Side-chain swaps in a minibinder for a phage tail-completion protein

The starting design is a 63-residue minibinder that lays its first and third helices against a tail-completion protein from unclassified Caudoviricetes.

Target sequence: MTQLPEELVRDLLRENGMLDAFVDYRGRDRDAPVLQLFEFREDSLQTDQRCVFIRMTGDSSVTPHLIQNHQVVVGFVGLNVDSDIPVARFRADEIYNFFLDNFTQCQMHGLVPSRPGQPYTLGSKRRVFEITVDIQIGREAAQP

Starting binder: SLYAFATRRAYEALISGDLEGAKREVLRRAIEEGKSPEFQELLILHVIRTHVLIQYYLAADRQ

Co-folded model of the target and the binder:
């Protein structure tokens, strides 16, 4: 049974502690971000909660005879204060580095991340750092 | 997982600039848990990359 692309990415991140509470670059303990799948819903967040959302960037492209191509966005949403920008960016860079270190999973041929670009700002003033992951799933890519 | 071996003690070493101490700390745990040499090599690469990242952000903060 094939999981959805967002669920594959979630499981990979969760199994590797990327969705957990973390230590920032100054050694301070930070709470785990809230996880949201399929769409980002800012109105469900408390003011002290960071968020990781995992969603497709658009329609899946599937060629009839070839590899299913999916582009998944992992967005790290910081707190609504400027002092949180480097903390959120640091964690987003750690998640990006994690993707760089991991090339194959059971149901994926490749895991090609894009480095987080310029963050964008929500109406709430939170910064969002997005990591785009290109996932290629072939018909014969199953692993034991 | 590879990242479960990045303990607070290892992070503290990296923050202080002690890359070799951080390497020793994560390898000690990996060896105690019987992880393969291949896993140990990947763990060291992860520690090095994390070191570079931490030092970058610490340097940026001093401005």
């Amino acid at each position: 049974m094939t999981q959805l692309p967002e669920e594959l990415v979630r499981d990979l991140l969760r199994e590797n502690g990327m969705l957990d509470a973390f230590v920032d670059y100054r050694g301070r303990d930070r709470d785990a971000p809230v996880l949201q799948l399929f769409e980002f819903r800012e109105d469900s967040l408390q003011t002290d909660q960071r968020c990781v959302f995992i969603r497709m960037t658009g329609d899946s492209s599937v060629t009839p005879h070839l590899i299913q191509n999916h582009q998944v966005v992992v967005g790290f949403v910081g707190l609504n204060v400027d002092s949180d920008i480097p903390v959120a960016r640091f964690r987003a860079d750690e998640i990006y580095n994690f993707f760089l270190d991991n090339f194959t999973q059971c149901q994926m041929h490749g895991l090609v991340p894009s480095r987080p670009g310029q963050p964008y700002t929500l109406g709430s003033k939170r910064r969002v750092f997005e990591i785009t992951v290109d996932i290629q799933i072939g018909r014969e890519a199953a692993q034991p | 997982s590879l990242y479960a071996f990045a303990t607070r003690r290892a992070y503290e070493a990296l923050i202080s600039g002690d890359l070799e101490g951080a390497k020793r700390e994560v390898l000690r745990r990996a060896i105690e848990e019987g992880k393969s040499p291949e896993f140990q090599e990947l763990l060291i690469l992860h520690v090095i990359r994390t070191h570079v990242l931490i030092q970058y952000y610490l340097a940026a903060d001093r401005q």

Binder Y11, L53, I54 and Y57 gather around target F90, while binder I15, I54, Y57 and L58 cover target Y25. Binder R8, R49 and D61 form salt bridges with target D29, D101 and R26, respectively. All structures and effects here are model predictions, with no experimental testing. Each variant makes its swaps in the current lead, the best binder so far.

1. Problem: Binder Y11 packs against target V23 and F90 and hydrogen-bonds to E94. What does Y to W at position 11 do? Solution: It is predicted to be very damaging, and no reliable binding pose emerges. The larger indole probably does not fit this space.

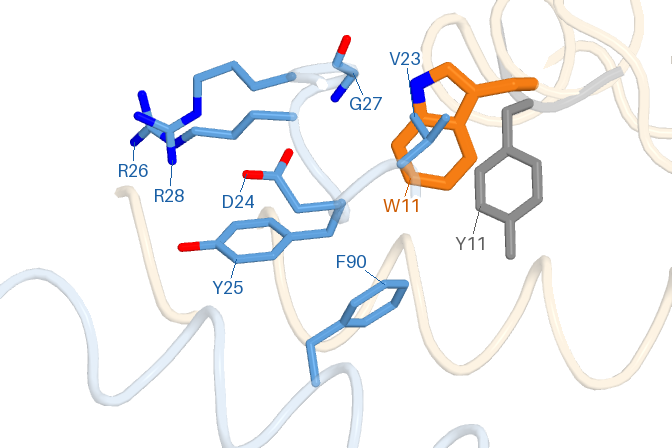
Y to W at position 11 on the lead's pose, with the old side chain gray, the new one orange, and target residues including V23 and F90 blue. Throughout, dashed lines are the polar contacts of just the one model drawn; only those that persist from model to model count as bonds in the text.

2. Problem: Binder L2 grazes target N16, binder R8 bonds to target D29 and the G27 backbone, and binder Y56 has no steady partner. What follows from L to Y at position 2, R to H at position 8 and Y to F at position 56? Solution: The variant ranks far worse, and its placement is uncertain. Losing arginine's reach and charge may contribute, but the swaps are not separated.

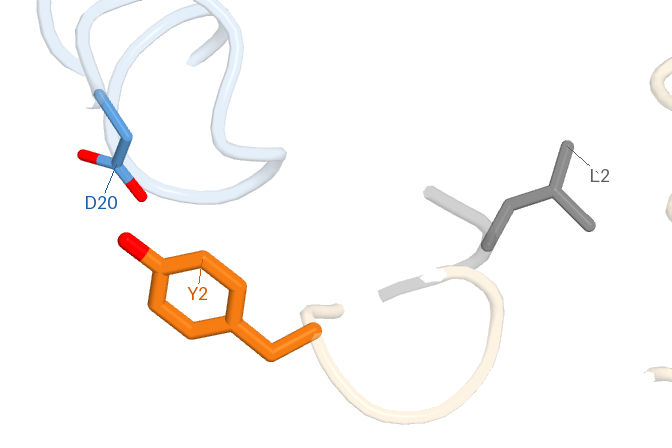
L to Y at position 2 on the lead's pose, with target D20.

3. Problem: Binder T50 only brushes target E94. How does T to S at position 50 fare? Solution: It is predicted to be tolerated, ranking about level, and the current lead stays. S50 has no lasting contact, while binder R8 gains packing on target V23. Threonine's methyl group seems to add little here.

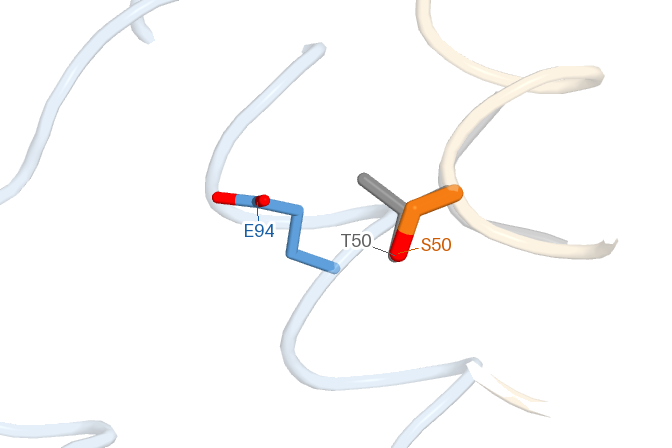
T to S at position 50, with target E94.

4. Problem: Binder L53 rests on target F90, D93 and E94, and binder D61 bonds to target Y25 and R26. What about L to V at position 53 with D to M at position 61? Solution: Predicted binding is far weaker, with no dependable pose. Valine has less reach and methionine cannot form a salt bridge, so either could be responsible.

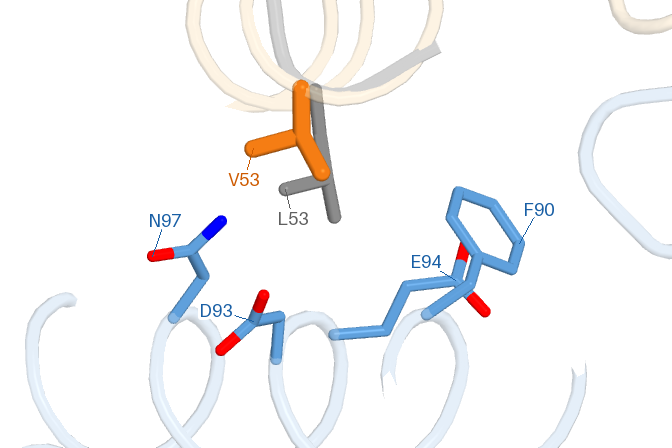
L to V at position 53 on the lead's pose, with target F90, D93 and E94.

5. Problem: Binder R49 pairs with target D101 and hydrogen-bonds to the N97 backbone. What is the effect of R to Y at position 49? Solution: The predicted effect is strongly negative, and the binder has no clear placement. This site probably needs a long, positive side chain to meet the target's carboxylate.

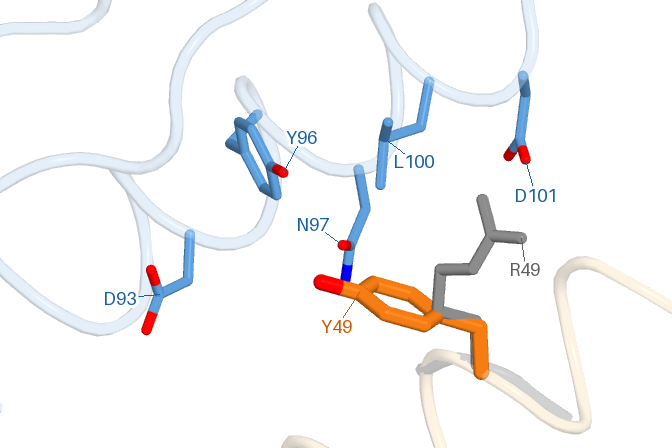
R to Y at position 49 on the lead's pose, with target N97 and D101.

6. Problem: Binder H46 skims target D101, and binder I54 packs against target Y25 and F90. What comes of H to Q at position 46 with I to N at position 54? Solution: The pair is predicted to destabilize the complex greatly, leaving its geometry unresolved. A polar amide against aromatic rings is a plausible cause, though it is not tested alone.

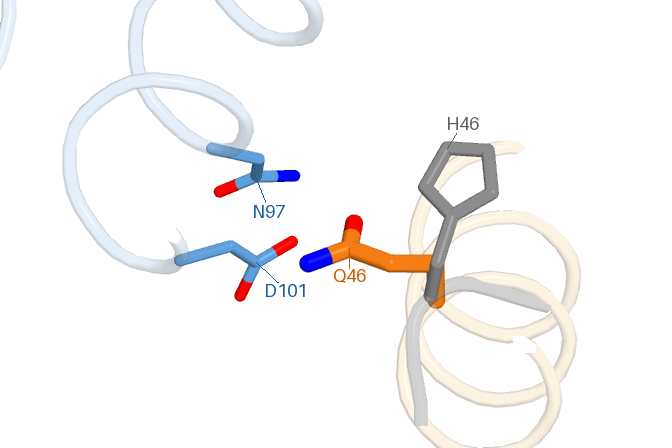
H to Q at position 46 on the lead's pose, with target N97 and D101.

7. Problem: Binder Y57 lies against target Y25, P86, R89 and F90 and hydrogen-bonds to D93. Binder D61 holds target Y25 and R26, while binder Y56 has no regular contact. What happens with Y to E at positions 56 and 57 plus D to E at position 61? Solution: The variant ranks far worse and lacks a trustworthy pose. Lost ring packing and added negative charge near target D93 may both count.

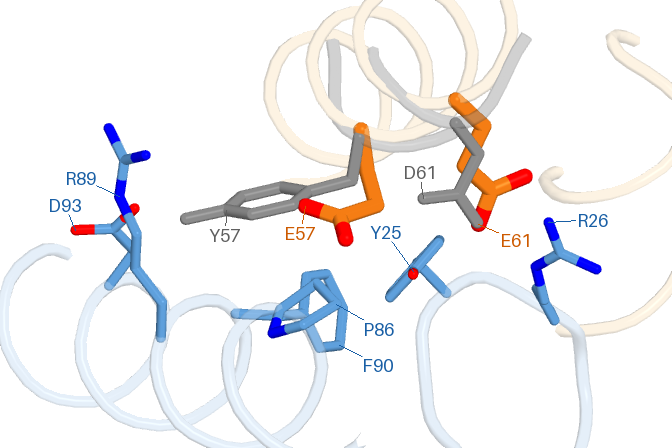
Y to E at position 57 and D to E at position 61 on the lead's pose, with target Y25, R26 and D93.

8. Problem: Binder Y11 touches target V23 and F90 and hydrogen-bonds to E94. What does Y to F at position 11 do? Solution: The predicted effect is neutral, and the swap is not kept. F11 packs against target V23, D24 and F90 without the hydrogen bond. Together with the tryptophan result, this suggests that ring size matters more than the hydroxyl.

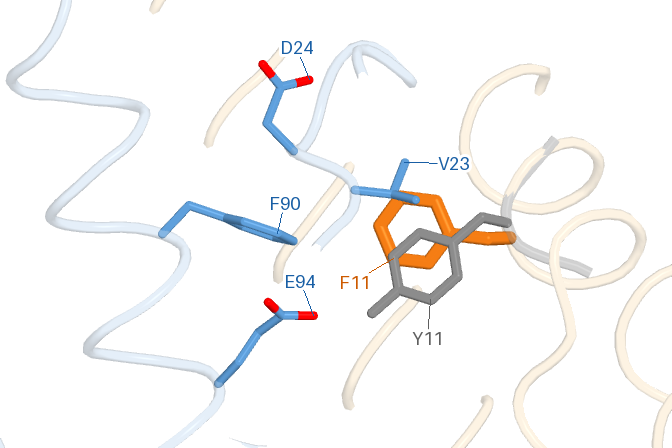
Y to F at position 11, with target V23, D24, F90 and E94.

9. Problem: Binder Y56 has no steady contact, whereas binder D61 engages target Y25 and R26. How does Y to E at position 56 with D to M at position 61 fare? Solution: Predicted binding is much weaker, with no settled pose. The lost bonds of D61 are the likelier cause, although the new charge at position 56 could contribute.

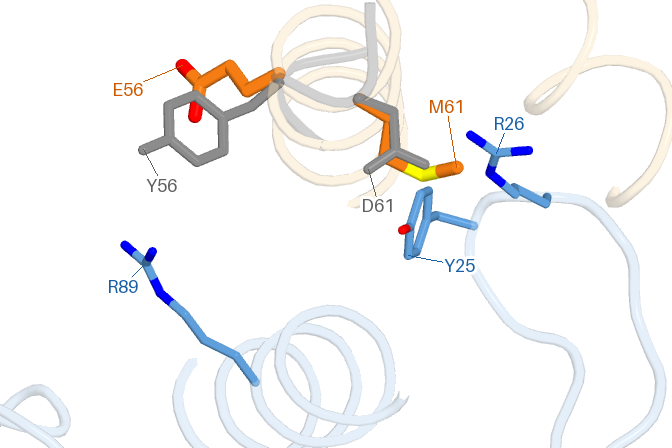
D to M at position 61 and Y to E at position 56 on the lead's pose, with target Y25, R26 and R89.

10. Problem: Binder E38, in the third helix, makes no consistent target contact. What follows from E to R at position 38? Solution: It is predicted to be advantageous, and the variant becomes the current lead. R38 has no steady partner either, so contacts do not explain the gain. A positive charge may suit this rather acidic target face.

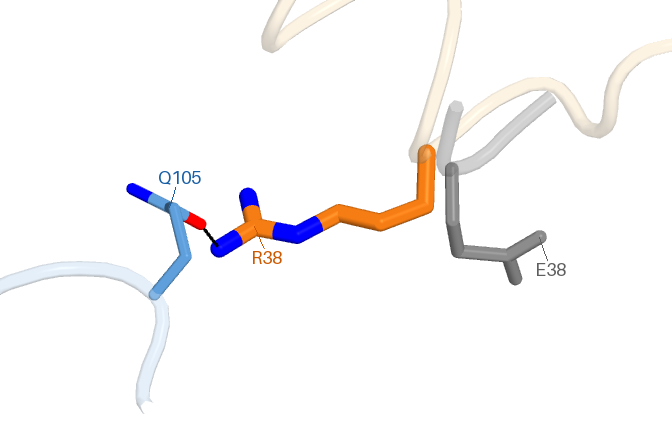
E to R at position 38, with target Q105.

11. Problem: Binder R8 bonds to target G27 and D29, binder Y11 meets target V23 and E94, and binder Y57 covers the patch around target Y25 and F90. What about R to Y at position 8, Y to V at position 11 and Y to W at position 57? Solution: The set is predicted to be highly damaging, and no convincing pose appears. A lost salt bridge and altered packing could each be to blame.

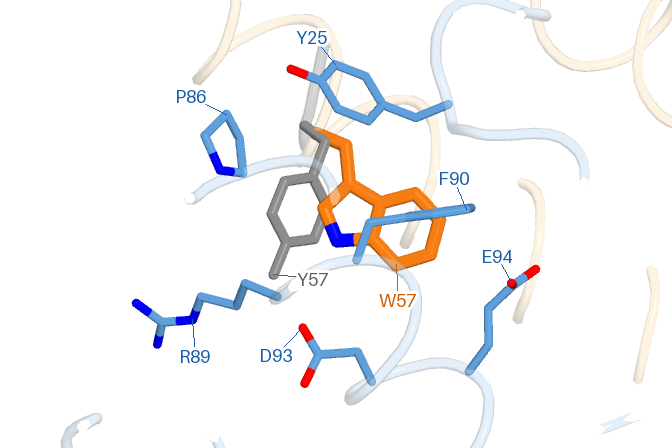
Y to W at position 57 on the lead's pose, with target Y25, F90 and D93.

12. Problem: Binder Y3 sits against target M18 and F98 and hydrogen-bonds to D101, while binder F39 and R62 lack regular contacts. What comes of Y to R at position 3, F to M at position 39 and R to E at position 62? Solution: The variant ranks better and becomes the current lead. R3 forms a salt bridge with target D20, packs on G17 and hydrogen-bonds to the R14 and E15 backbones. Binder S1 and L2 also gain contacts, but M39 and E62 do not. R3 may drive the gain, though no variant isolates it.

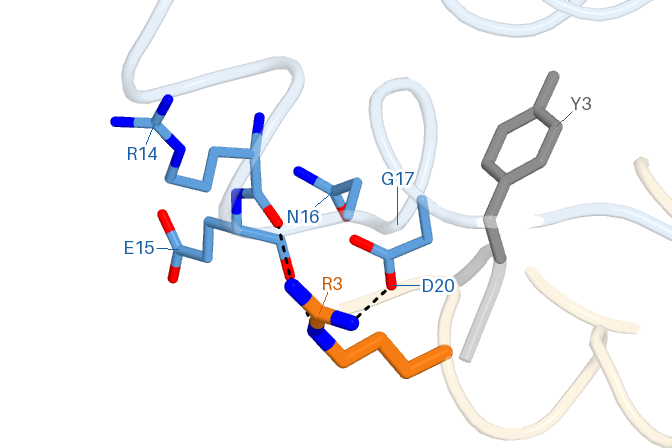
Y to R at position 3, with the old binder laid onto the new pose beside target R14, E15, G17 and D20.

13. Problem: Binder T50 still lightly touches target E94. What does T to N at position 50 do? Solution: Predicted binding is far weaker. N50 only grazes target E94 and N97. Binder S1 and R3 lose hydrogen bonds to the target backbone, and binder H46 replaces L45 against target D101. Since serine is tolerated, the larger amide may fit poorly.

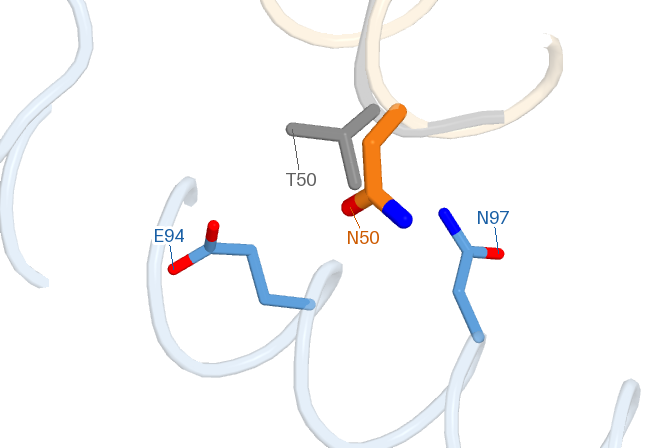
T to N at position 50, with target E94 and N97.

14. Problem: Neither binder L14, in the first helix, nor K35, in a loop, steadily touches the target. What happens with L to A at position 14 and K to A at position 35? Solution: The predicted effect is strongly positive, and both swaps enter the current lead. Neither alanine gains a partner. Binder R3 gains contacts with target N16 and M18, and binder T7 with target V23, while binder S1 and L2 lose some. The first helix may settle differently, but the cause is unclear.

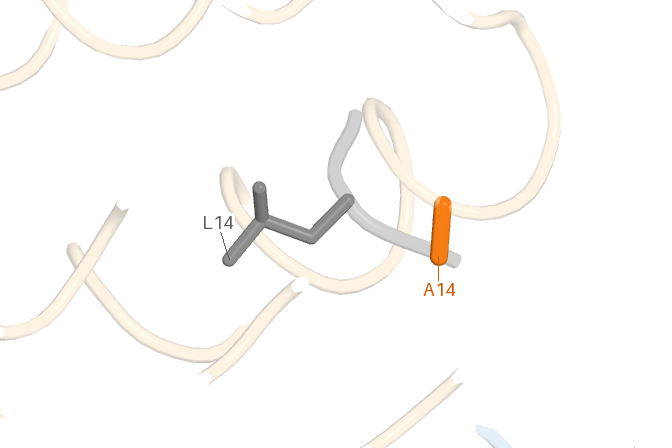
L to A at position 14, with no target residue near enough to draw.

15. Problem: Binder E41 grazes target Q105, binder T50 now packs on target F90, and binder L53 on target F90 and D93. What about E to H at position 41, T to K at position 50 and L to Y at position 53? Solution: The variant ranks far worse and cannot be placed reliably. The larger side chains may crowd target F90.

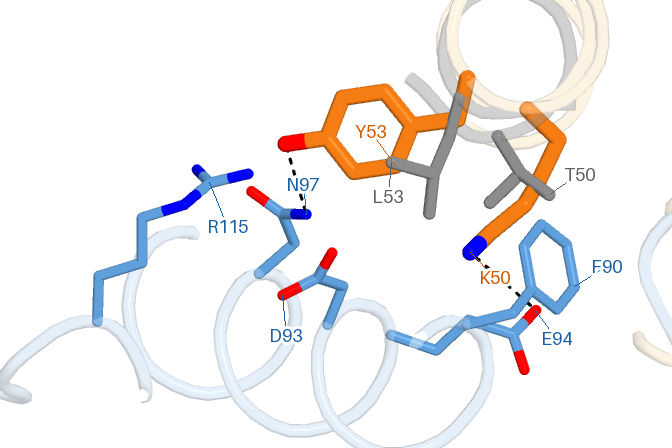
L to Y at position 53 and T to K at position 50, with target F90, D93 and E94.

16. Problem: Binder R8 packs on target V23, hydrogen-bonds to the G27 backbone and pairs with D29. How does R to H at position 8 fare alone? Solution: Predicted binding is weaker. H8 keeps only the V23 packing, and binder R3 loses contact with target G17. Histidine is probably too short and too weakly charged to replace arginine.

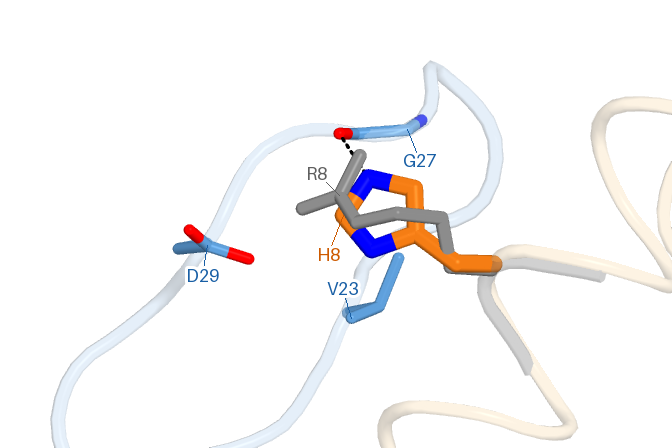
R to H at position 8, with target V23, G27 and D29.

17. Problem: Binder L42 rests against target D101. What follows from L to Y at position 42? Solution: It is predicted to destabilize the complex. Y42 merely brushes target N16, D101 and N102. Binder L53 gains packing on target E94, but binder R38, M39 and R49 lose contacts with target N102, N16 and N97, respectively. The ring may push these neighbours away.

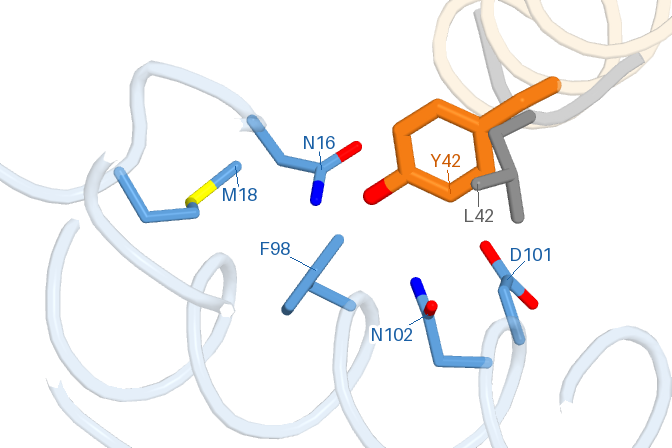
L to Y at position 42, with target N16, D101 and N102.

18. Problem: Binder E41 skims target Q105, and binder Y57 contacts target Y25, P86, R89, F90 and D93. What comes of E to R at position 41 with Y to Q at position 57? Solution: Predicted binding is about unchanged, so the current lead stays. R41 also skims Q105, and Q57 keeps only the packing on Y25 and P86. The ring may be dispensable, unless the new arginine offsets its loss.

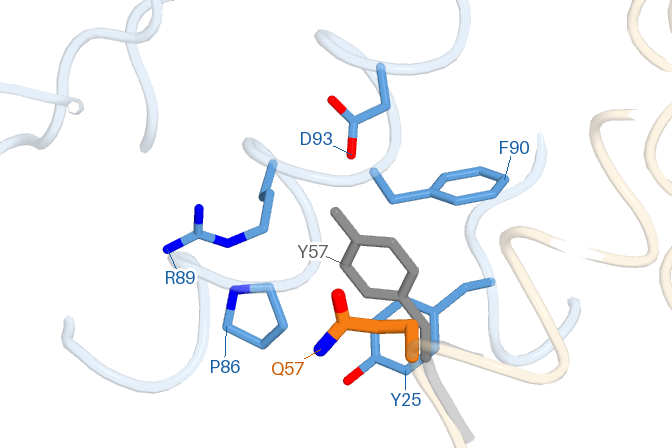
Y to Q at position 57, with target Y25, P86 and F90.

19. Problem: Binder A4 grazes target A21 and V23, binder R38 hydrogen-bonds to target N102, and binder D61 holds target Y25 and R26. What happens with A to G at position 4, R to D at position 38 and D to L at position 61? Solution: The predicted effect is strongly negative, with no credible pose. Glycine may loosen the helix, aspartate reverses a favored charge, and leucine cannot form a salt bridge, so any could contribute.

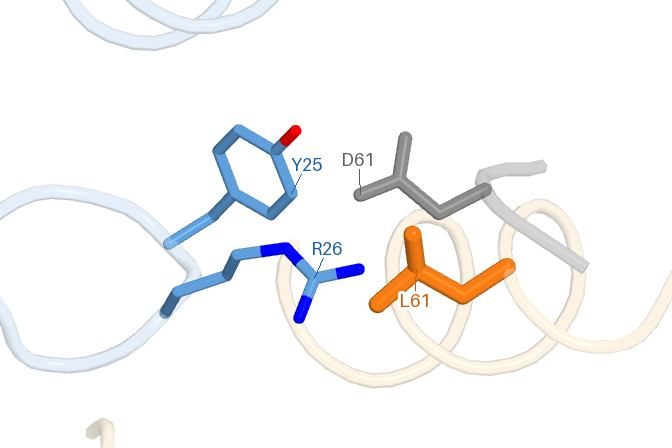
D to L at position 61 on the lead's pose, with target Y25 and R26.

The best design overall is variant 14, which ranks far better than the start and has a confidently predicted interface. It carries R3, A14, A35, R38, M39 and E62.

Final binder: SLRAFATRRAYEAAISGDLEGAKREVLRRAIEEGASPRMQELLILHVIRTHVLIQYYLAADEQ

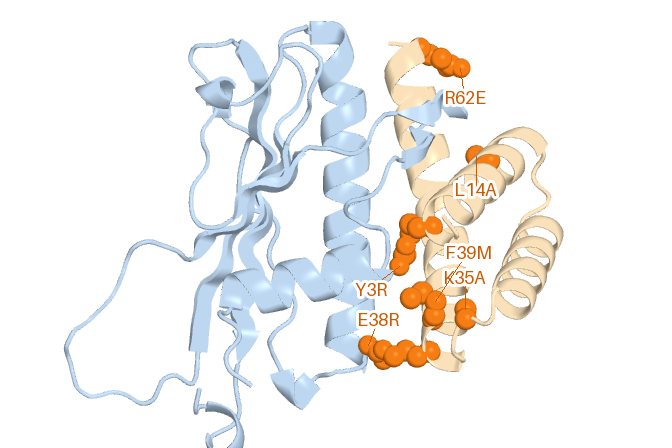
The final complex, with the target pale blue, the binder pale orange and side chains that differ from the start as orange spheres.

The predictions favor a nonpolar centre, with binder L53, I54 and L58 covering target F90 and Y25. They also favor a tyrosine-sized ring at binder position 11, a small side chain at 50 and leucine over tyrosine at 42. Binder Y57 makes broad contacts, yet glutamine is tolerated there alongside R41.

Around this centre, they favor binder arginines at positions 8 and 49, facing target D29 and D101, and another at 38. Binder R3 near the target's G17 loop and binder D61 against target R26 also look useful, as do the alanines at 14 and 35, though that evidence comes only from combined swaps. They disfavor extra bulk at binder positions 11, 42 and 50, removal of the salt bridges and, less certainly, a polar side chain at 54.